# Nanobody design against an Arsenophonus serralysin-domain protein

A binder at this site has to cover exposed aromatic rings while accommodating the polar and charged groups around them. The target is a peptidase M10 serralysin C-terminal domain-containing protein from Arsenophonus, possibly a single domain of it. Its strands present phenylalanines and tyrosines, bordered by loops carrying glycine, asparagine and aspartate. All structures and binding effects here are computed from models, not measured.

Target sequence: MPDNSMRYGTDKNDDLYGSDSNDTLFGNNGDDKLSGGKGNDILFGGCGNDHLSGGSGDDKLFGGSGNDHLFGDSGNDNLYGDKGADRLTGGEGNDTFNYLSLDDSLSESPDTITDFEMGKDKIDISTLNIDPDDNFVAIQLVDHFTHRKNEMLFSYSEQENLTKLMLDHDGDGVGEFQINIIGKMNDITNIKLLM

Starting nanobody: QVQLQESGGGLVQAGGSLRLSCTASGRTSGLVIYGWFRQAPGKDREFVAAILWDGIPLDNAGSVKGRFTISRDNAKNTVYLQMNSLKPEDTAVYYCAAERGGYGLRREFFDYWGQGTQVTVSS

The two are predicted to dock like this:
Amino acid sequence: MPDNSMRYGTDKNDDLYGSDSNDTLFGNNGDDKLSGGKGNDILFGGCGNDHLSGGSGDDKLFGGSGNDHLFGDSGNDNLYGDKGADRLTGGEGNDTFNYLSLDDSLSESPDTITDFEMGKDKIDISTLNIDPDDNFVAIQLVDHFTHRKNEMLFSYSEQENLTKLMLDHDGDGVGEFQINIIGKMNDITNIKLLM
Amino acid sequence: QVQLQESGGGLVQAGGSLRLSCTASGRTSGLVIYGWFRQAPGKDREFVAAILWDGIPLDNAGSVKGRFTISRDNAKNTVYLQMNSLKPEDTAVYYCAAERGGYGLRREFFDYWGQGTQVTVSS
Repeated sequence: MPDNSMRYGTDKNDDLYGSDSNDTLFGNNGDDKLSGGKGNDILFGGCGNDHLSGGSGDDKLFGGSGNDHLFGDSGNDNLYGDKGADRLTGGEGNDTFNYLSLDDSLSESPDTITDFEMGKDKIDISTLNIDPDDNFVAIQLVDHFTHRKNEMLFSYSEQENLTKLMLDHDGDGVGEFQINIIGKMNDITNIKLLM
Repeated sequence: QVQLQESGGGLVQAGGSLRLSCTASGRTSGLVIYGWFRQAPGKDREFVAAILWDGIPLDNAGSVKGRFTISRDNAKNTVYLQMNSLKPEDTAVYYCAAERGGYGLRREFFDYWGQGTQVTVSS
């Protein structure tokens, strides 16, 4: 597949494949499967429960709405689950899990990062430092919620085998935003957060 | 709440050029795709071009490929549409649009719309 290409799905469940070049794939509606292949690809799942595989190269994956499965595979990938309860696998390389809104990982339907590699991967929540009026509002890492706005904490659930990253955005002592990371993070200070 | 403000429209002779601008304000963090759409009299609003928030162009409609170029200035939070070799068929109201999250380029995926700017290409 020598050329960069644009590939568009329909409103049905589609299987889309890129070339060996930098491709852009749009699933649109339906439960789609998108595979970028080689090259630095851009994949948009759209609406529905989608499966996105970046392949090799430095890829950008956008799940869209619905409960999506995103696989960066090899390379330094950027994964955006967007809305819904998404499963995000960075794969090999230095991957970034990006959150642009509280709605991207609500505590009642959180995303799961399945393979976070401490020292390699990053979680970028820097967009969440901006309030509705486009002002900077700092997030503070705490070891327990104190009923102040924008407090974030990590908590390991042994029963679920999940490390939970929770943000109390409104200061009521309950997290509105939550990311699940599979496994026990042996040293939470090595989780790279871009805040 | 996001506000999109277009400018740069007007009357131009066929073969001429115009540059449209769209400045975004308000809660612009989290906007992923910016696009231009157009609506000719009596027709549906149609896709023209789109660009990712970091400046990577995504696609152009077939009718404008090679003639229109989309670009973005992140510092000014402004998206441009450079329109060259204009034809009377390009006469339309041009709308800037943006979507939160990355869903695609269909009109229904775009959450925010400008008021539009008229482009008229005389023969």

Numbering is sequential along each chain and follows no antibody scheme. All mutations are in the nanobody, and target residues are identified as such. Each design is made from, and compared with, the parent sequence, meaning the best one so far.

## CDR2 and CDR1 over the target strands

Asp54Glu lengthens a CDR2 residue that forms a salt bridge with target Lys60. Predicted binding strength seems higher than for the parent sequence, and the mutation is carried forward. Glu54 keeps the bridge, perhaps with better geometry thanks to its extra methylene. Elsewhere, the binder's Phe109 gains contact with target Cys47, while contacts with target Phe62 and Met6 are lost.

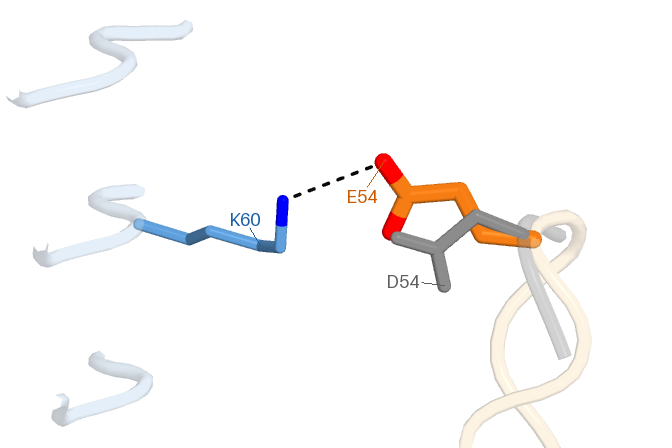
Asp54Glu beside target Lys60, with the old side chain gray, the new one orange and target residues blue. Each close-up shows one of several predicted models, with close polar atoms joined by dashes; a bond that most other predictions lack is treated as absent in the text.

Val32Ile enlarges a CDR1 residue resting on target Phe62. Following this mutation, predicted binding is essentially unaltered, so valine stays. Isoleucine keeps that contact and also reaches target Leu100, suggesting spare room that brings little benefit when filled.

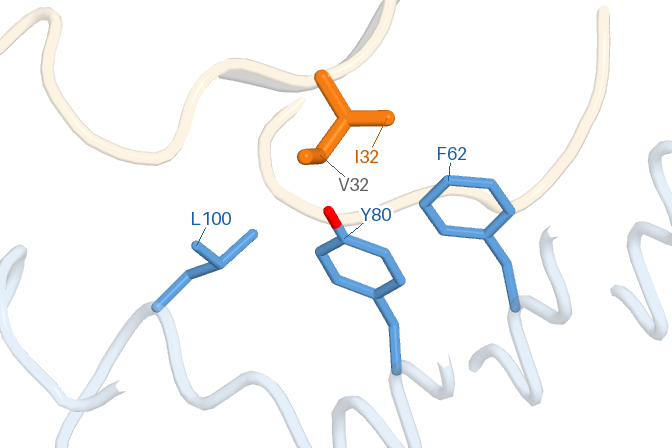
Val32Ile with target Phe62, Tyr80 and Leu100.

## CDR3 at the glycine-rich turns

Tyr103Met replaces a ring lying against target Gly64 and Ser65. When modelled against the parent sequence, the variant is judged the better binder, and Met103 is retained. Methionine preserves both contacts and adds target Gly46 and Cys47. A flexible, unbranched chain probably follows this backbone-lined surface more closely than a rigid ring.

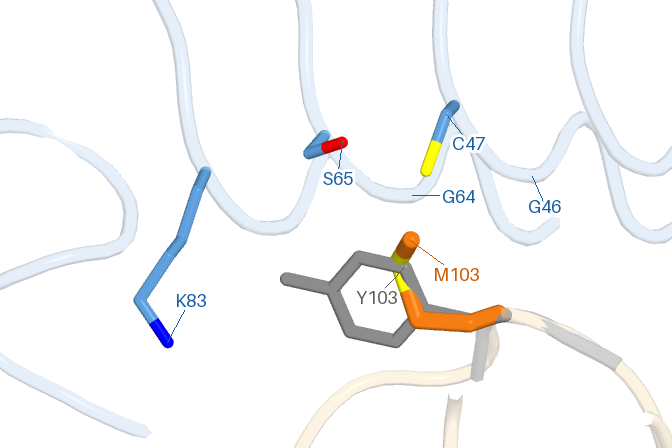
Tyr103Met with target Gly46, Cys47, Gly64, Ser65 and Lys83.

Gly104Asp adds a side chain where the binder only grazes target Phe26. Relative to the parent sequence, it is predicted to bind far worse and is dropped. Asp104 lies against Phe26, and the binder's Arg106 gains a hydrogen bond to target Asn29. Pressing a carboxylate onto a nonpolar ring likely costs hydration, and the loop may also need glycine's backbone freedom.

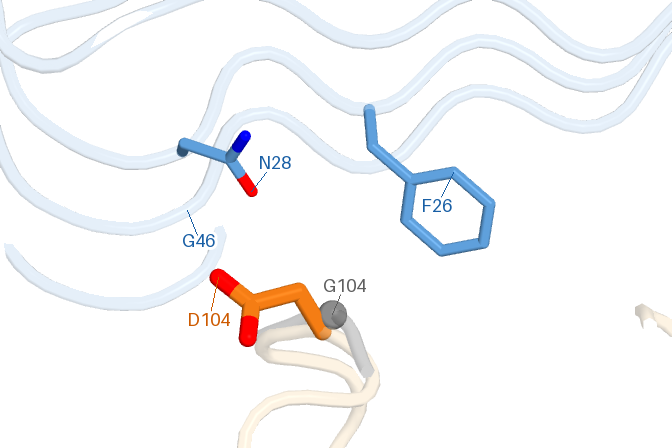
Gly104Asp with target Phe26, Asn28 and Gly46.

## The aromatic patch and its margins

Leu52Ile moves the branch point of a CDR2 side chain that contacts target Phe44 and Lys60. Under this mutation, computed affinity goes down, and leucine remains. Ile52 reaches only Lys60, and the neighboring Trp53 loses its packing on target Tyr80. Branching nearer the backbone apparently fits this aromatic surface less well.

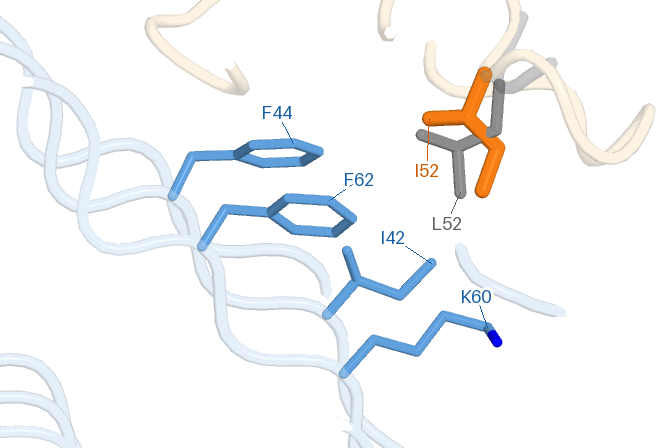
Leu52Ile with target Ile42, Phe44, Lys60 and Phe62.

Glu99Ser removes a CDR3 charge that has no consistent partner on the target. Modelled binding strength seems level with the parent sequence, which is kept. Serine finds no partner either, consistent with a position outside the interface.

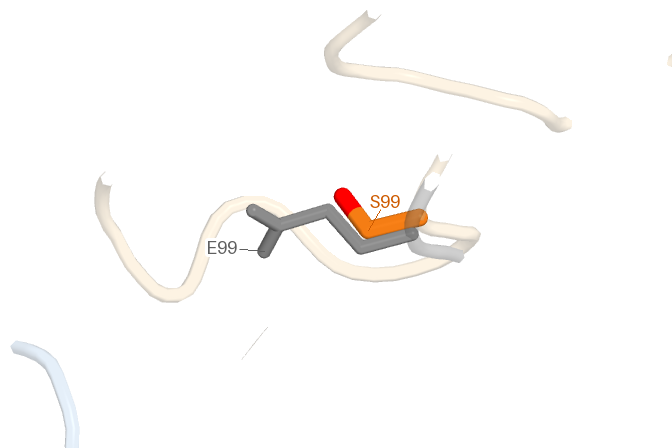
Glu99Ser, with no target residue near enough to show.

The next design combines Ser29His, Gly30Lys and Asp59Thr. In CDR1, Ser29 lightly touches target Thr127, and Gly30 brushes target Leu100 and Thr127. In CDR2, Asp59 lies against target Met6 and hydrogen-bonds to target Tyr8. Following these mutations, predicted binding is reduced, and none is kept.

His29 packs against target Thr127 and Ile130, Lys30 makes only glancing contacts, and Thr59 keeps Met6 but loses the hydrogen bond. The binder's Arg27 and Arg100 gain salt bridges to target Asp131 and Asp103, respectively, although Arg100 also approaches the like charge of target Lys83. That repulsion or the lost bond could contribute, but no single mutation can be blamed.

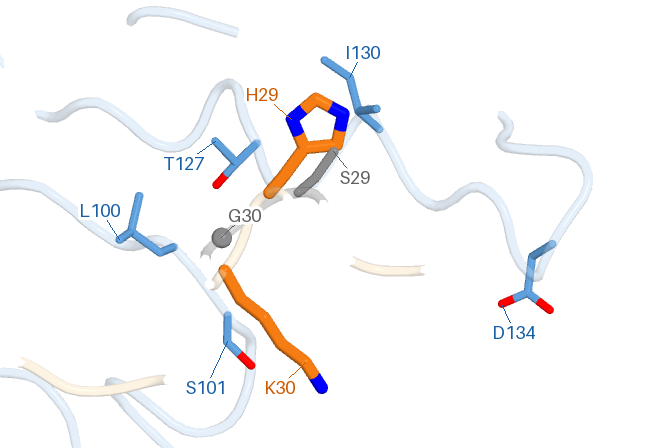
Ser29His and Gly30Lys with target Leu100, Ser101, Thr127, Ile130 and Asp134.

## The edges of CDR3 and CDR2

Arg107Pro alters a CDR3 residue that makes no lasting target contact. The variant's computed binding is judged about equivalent, and the parent sequence stands. Proline also stays clear of the target, and the loop appears to tolerate its constrained backbone.

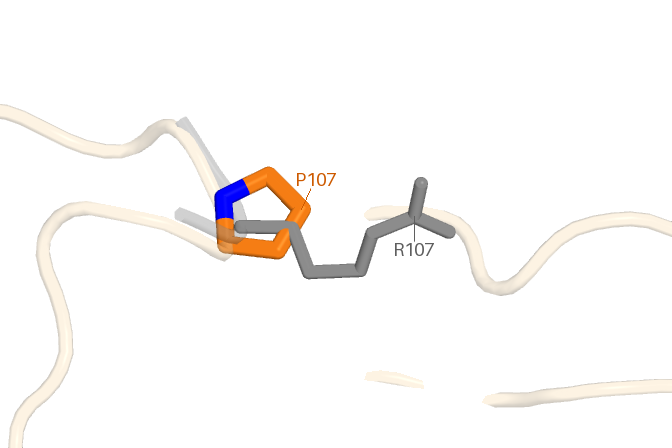
Arg107Pro, with no target residue close by.

Phe109Glu replaces a CDR3 ring that skims target Asn28, Asn29 and Cys47. Relative to the parent sequence, it is expected to bind worse and is set aside. Glutamate retains only a faint contact with Asn28. The ring may shield this edge or support the loop in a way that an acid cannot.

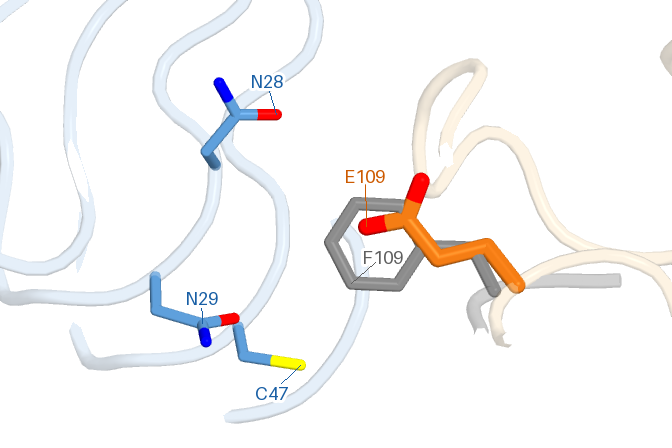
Phe109Glu with target Asn28, Asn29 and Cys47.

Ile56Val shortens a CDR2 residue in marginal contact with target Ile42 and Lys60. Predicted affinity holds roughly steady, and the mutation is not adopted. Valine still brushes Ile42, so the missing carbon probably contributes little.

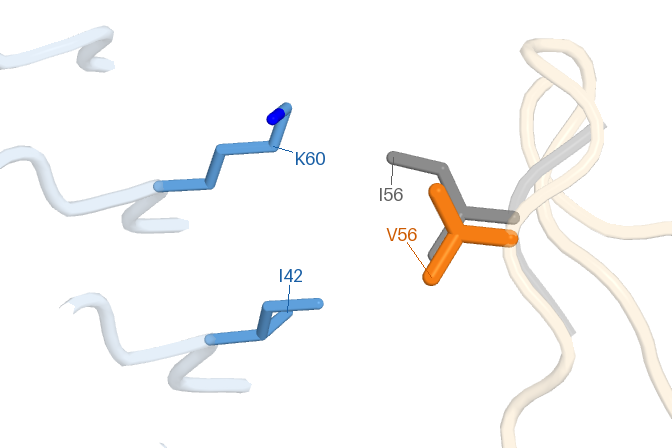
Ile56Val with target Ile42 and Lys60.

## CDR3 around target Asn28

Met103Gly removes the side chain covering target Gly46, Cys47, Gly64 and Ser65. Predicted binding strength seems lower than for the parent sequence, so methionine stays. Glycine merely grazes target Asn28 and Gly46, and the lost packing is the likely cause.

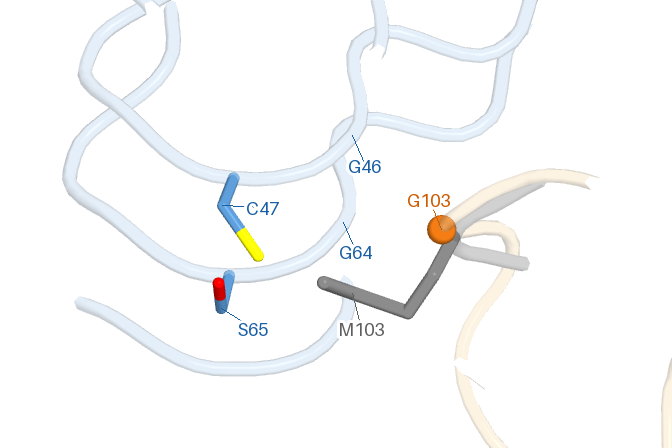
Met103Gly with target Gly46, Cys47, Gly64 and Ser65.

Arg106Gly deletes a side chain that forms a salt bridge with target Asp11 and rests on target Asn28. Following this mutation, modelled binding is sharply reduced, and the design is discarded. Gly106 has no stable contact. The binder's Arg27 gains a hydrogen bond to the backbone of target Ile130, and Leu52 regains target Phe62, but in this pose these gains apparently cannot replace the arginine.

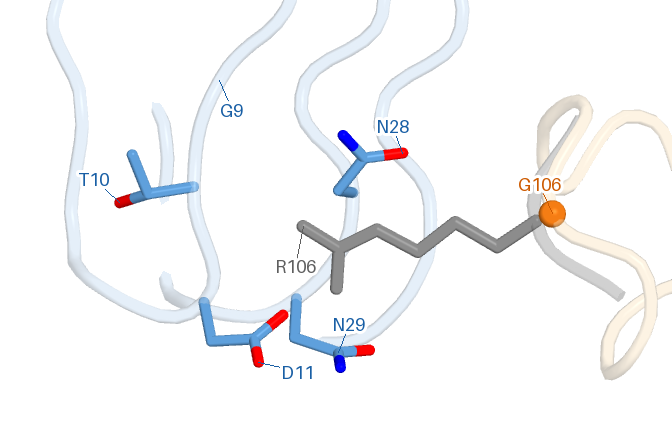
Arg106Gly with target Gly9, Thr10, Asp11, Asn28 and Asn29.

Phe109Asp revisits the ring that lightly touches target Asn28, Asn29 and Cys47. The variant's predicted binding is judged far worse, and phenylalanine is kept. Aspartate makes no persistent contact, although the binder's Arg27 picks up target Ile130 and Arg106 hydrogen-bonds to target Asn29. Both acids fare poorly here, suggesting that the ring matters more than its slight contacts imply.

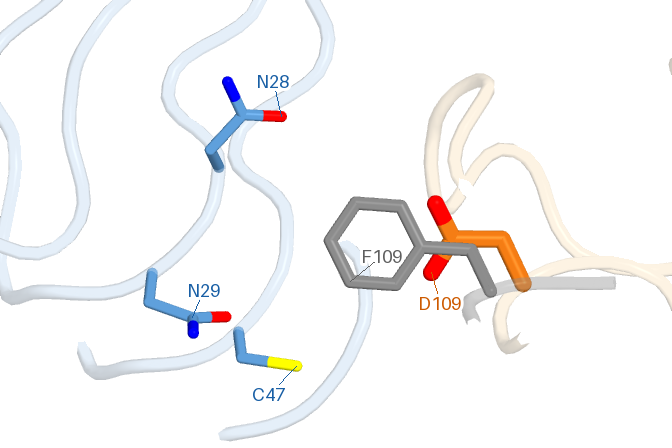
Phe109Asp with target Asn28, Asn29 and Cys47.

## Contacts across the binding face

Leu58Phe enlarges a CDR2 residue seated on target Phe44. Relative to the parent sequence, it probably binds worse in the model and is not retained. The ring keeps Phe44 and adds target Met6, Thr24 and Phe26, but the adjacent Asp59 loses its hydrogen bond to target Tyr8. The extra bulk may disturb the local fit more than the wider contact helps.

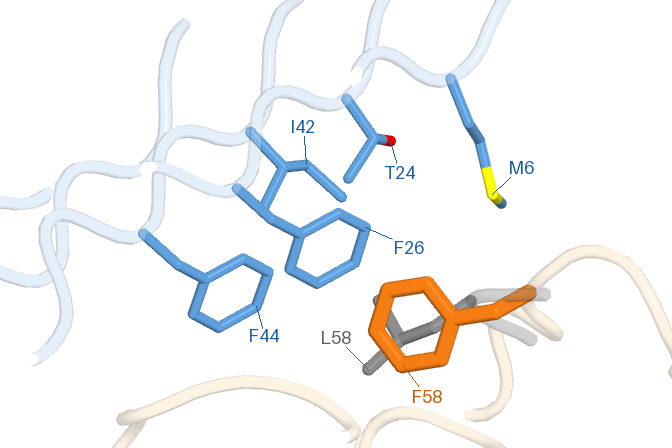
Leu58Phe with target Met6, Thr24, Phe26, Ile42 and Phe44.

Gly26Asn, Ile56Thr and Arg106Gly are introduced together. Gly26 in CDR1 has no regular target contact, Ile56 brushes target Ile42 and Lys60, and Arg106 engages target Asp11 and Asn28. Under these mutations, computed affinity goes up, and all three enter the parent sequence.

The pose shifts. Asn26 packs against target Pro132 and forms a backbone-to-backbone hydrogen bond with it. The binder's Arg27 meets target Ile130, while Thr28 gains a backbone hydrogen bond to target Ser101 and contact with target Asp131. Thr56 remains peripheral and Gly106 has no partner. The binder also loses its hydrogen bonds to target Tyr8 and Asp82, and Met103 leaves target Gly64. Because Arg106Gly alone is strongly unfavorable, its effect appears to depend on context. The new CDR1 contacts plausibly compensate, but the gain cannot be assigned to one mutation.

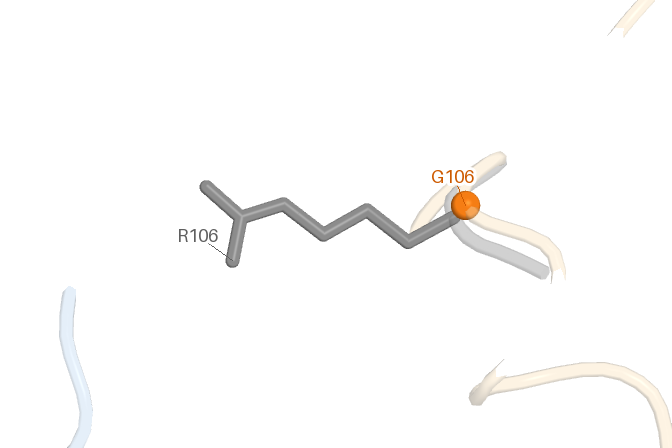
Arg106Gly with the previous binder superposed on the new pose and no target residue near enough to show.

Met103Phe places a ring where methionine now contacts target Asn28, Asn29, Gly46 and Cys47. Predicted binding strength seems lower than for the parent sequence, and methionine is retained. Phe103 loses Asn29, while the binder's Ile33 and Leu58 lose their packing on target Phe26 and Phe44, respectively. As with tyrosine, a rigid ring seems less suited to these turns.

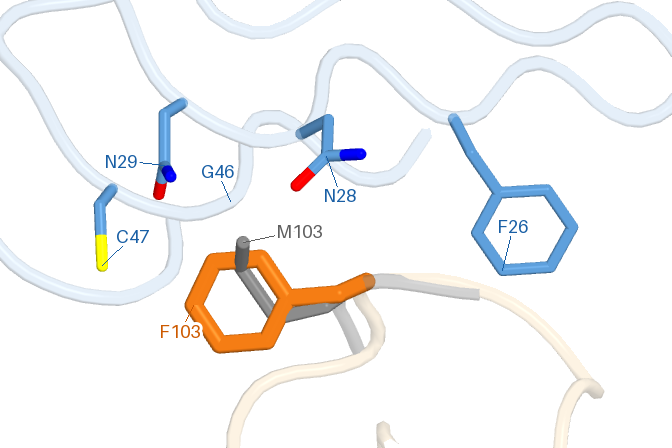
Met103Phe with target Phe26, Asn28, Asn29, Gly46 and Cys47.

## What the target favors

The best design overall carries Gly26Asn, Asp54Glu, Ile56Thr, Tyr103Met and Arg106Gly. It is predicted to bind far better than the starting nanobody, with a confidently modelled interface.

Final sequence: QVQLQESGGGLVQAGGSLRLSCTASNRTSGLVIYGWFRQAPGKDREFVAAILWEGTPLDNAGSVKGRFTISRDNAKNTVYLQMNSLKPEDTAVYYCAAERGGMGLGREFFDYWGQGTQVTVSS

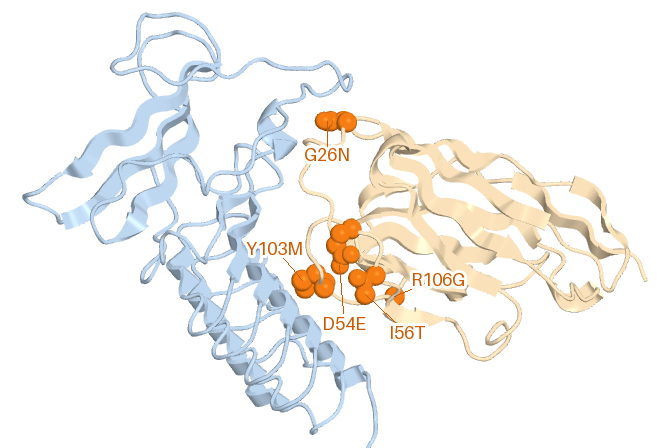
The final complex, with the target pale blue, the binder pale orange and side chains that differ from the start as orange spheres.

The predictions favor aliphatic side chains over target Phe26, Ile42, Phe44 and Phe62, supplied by the binder's Val32, Ile33, Leu52, Leu58 and Leu105, with Trp53 against target Tyr80 and Leu100. They prefer glutamate at binder position 54, paired with target Lys60, and flexible methionine at 103, beside target Gly46 and Cys47.

In the final pose, binder residues 26 to 28 hold the target segment from Thr127 to Asp134 through packing, a backbone hydrogen bond and a salt bridge. The binder's Arg100 pairs with target Asp103 and Asp104 despite the nearby positive charge of target Lys83. Binder positions 56, 99 and 107 tolerate the single substitutions tested.

The predictions disfavor acids at binder positions 104 and 109, isoleucine at 52, phenylalanine at 58, and a ring or glycine at 103. They also argue against removing Arg106 on its own, since its loss is tolerated only with the accompanying mutations and the shifted pose.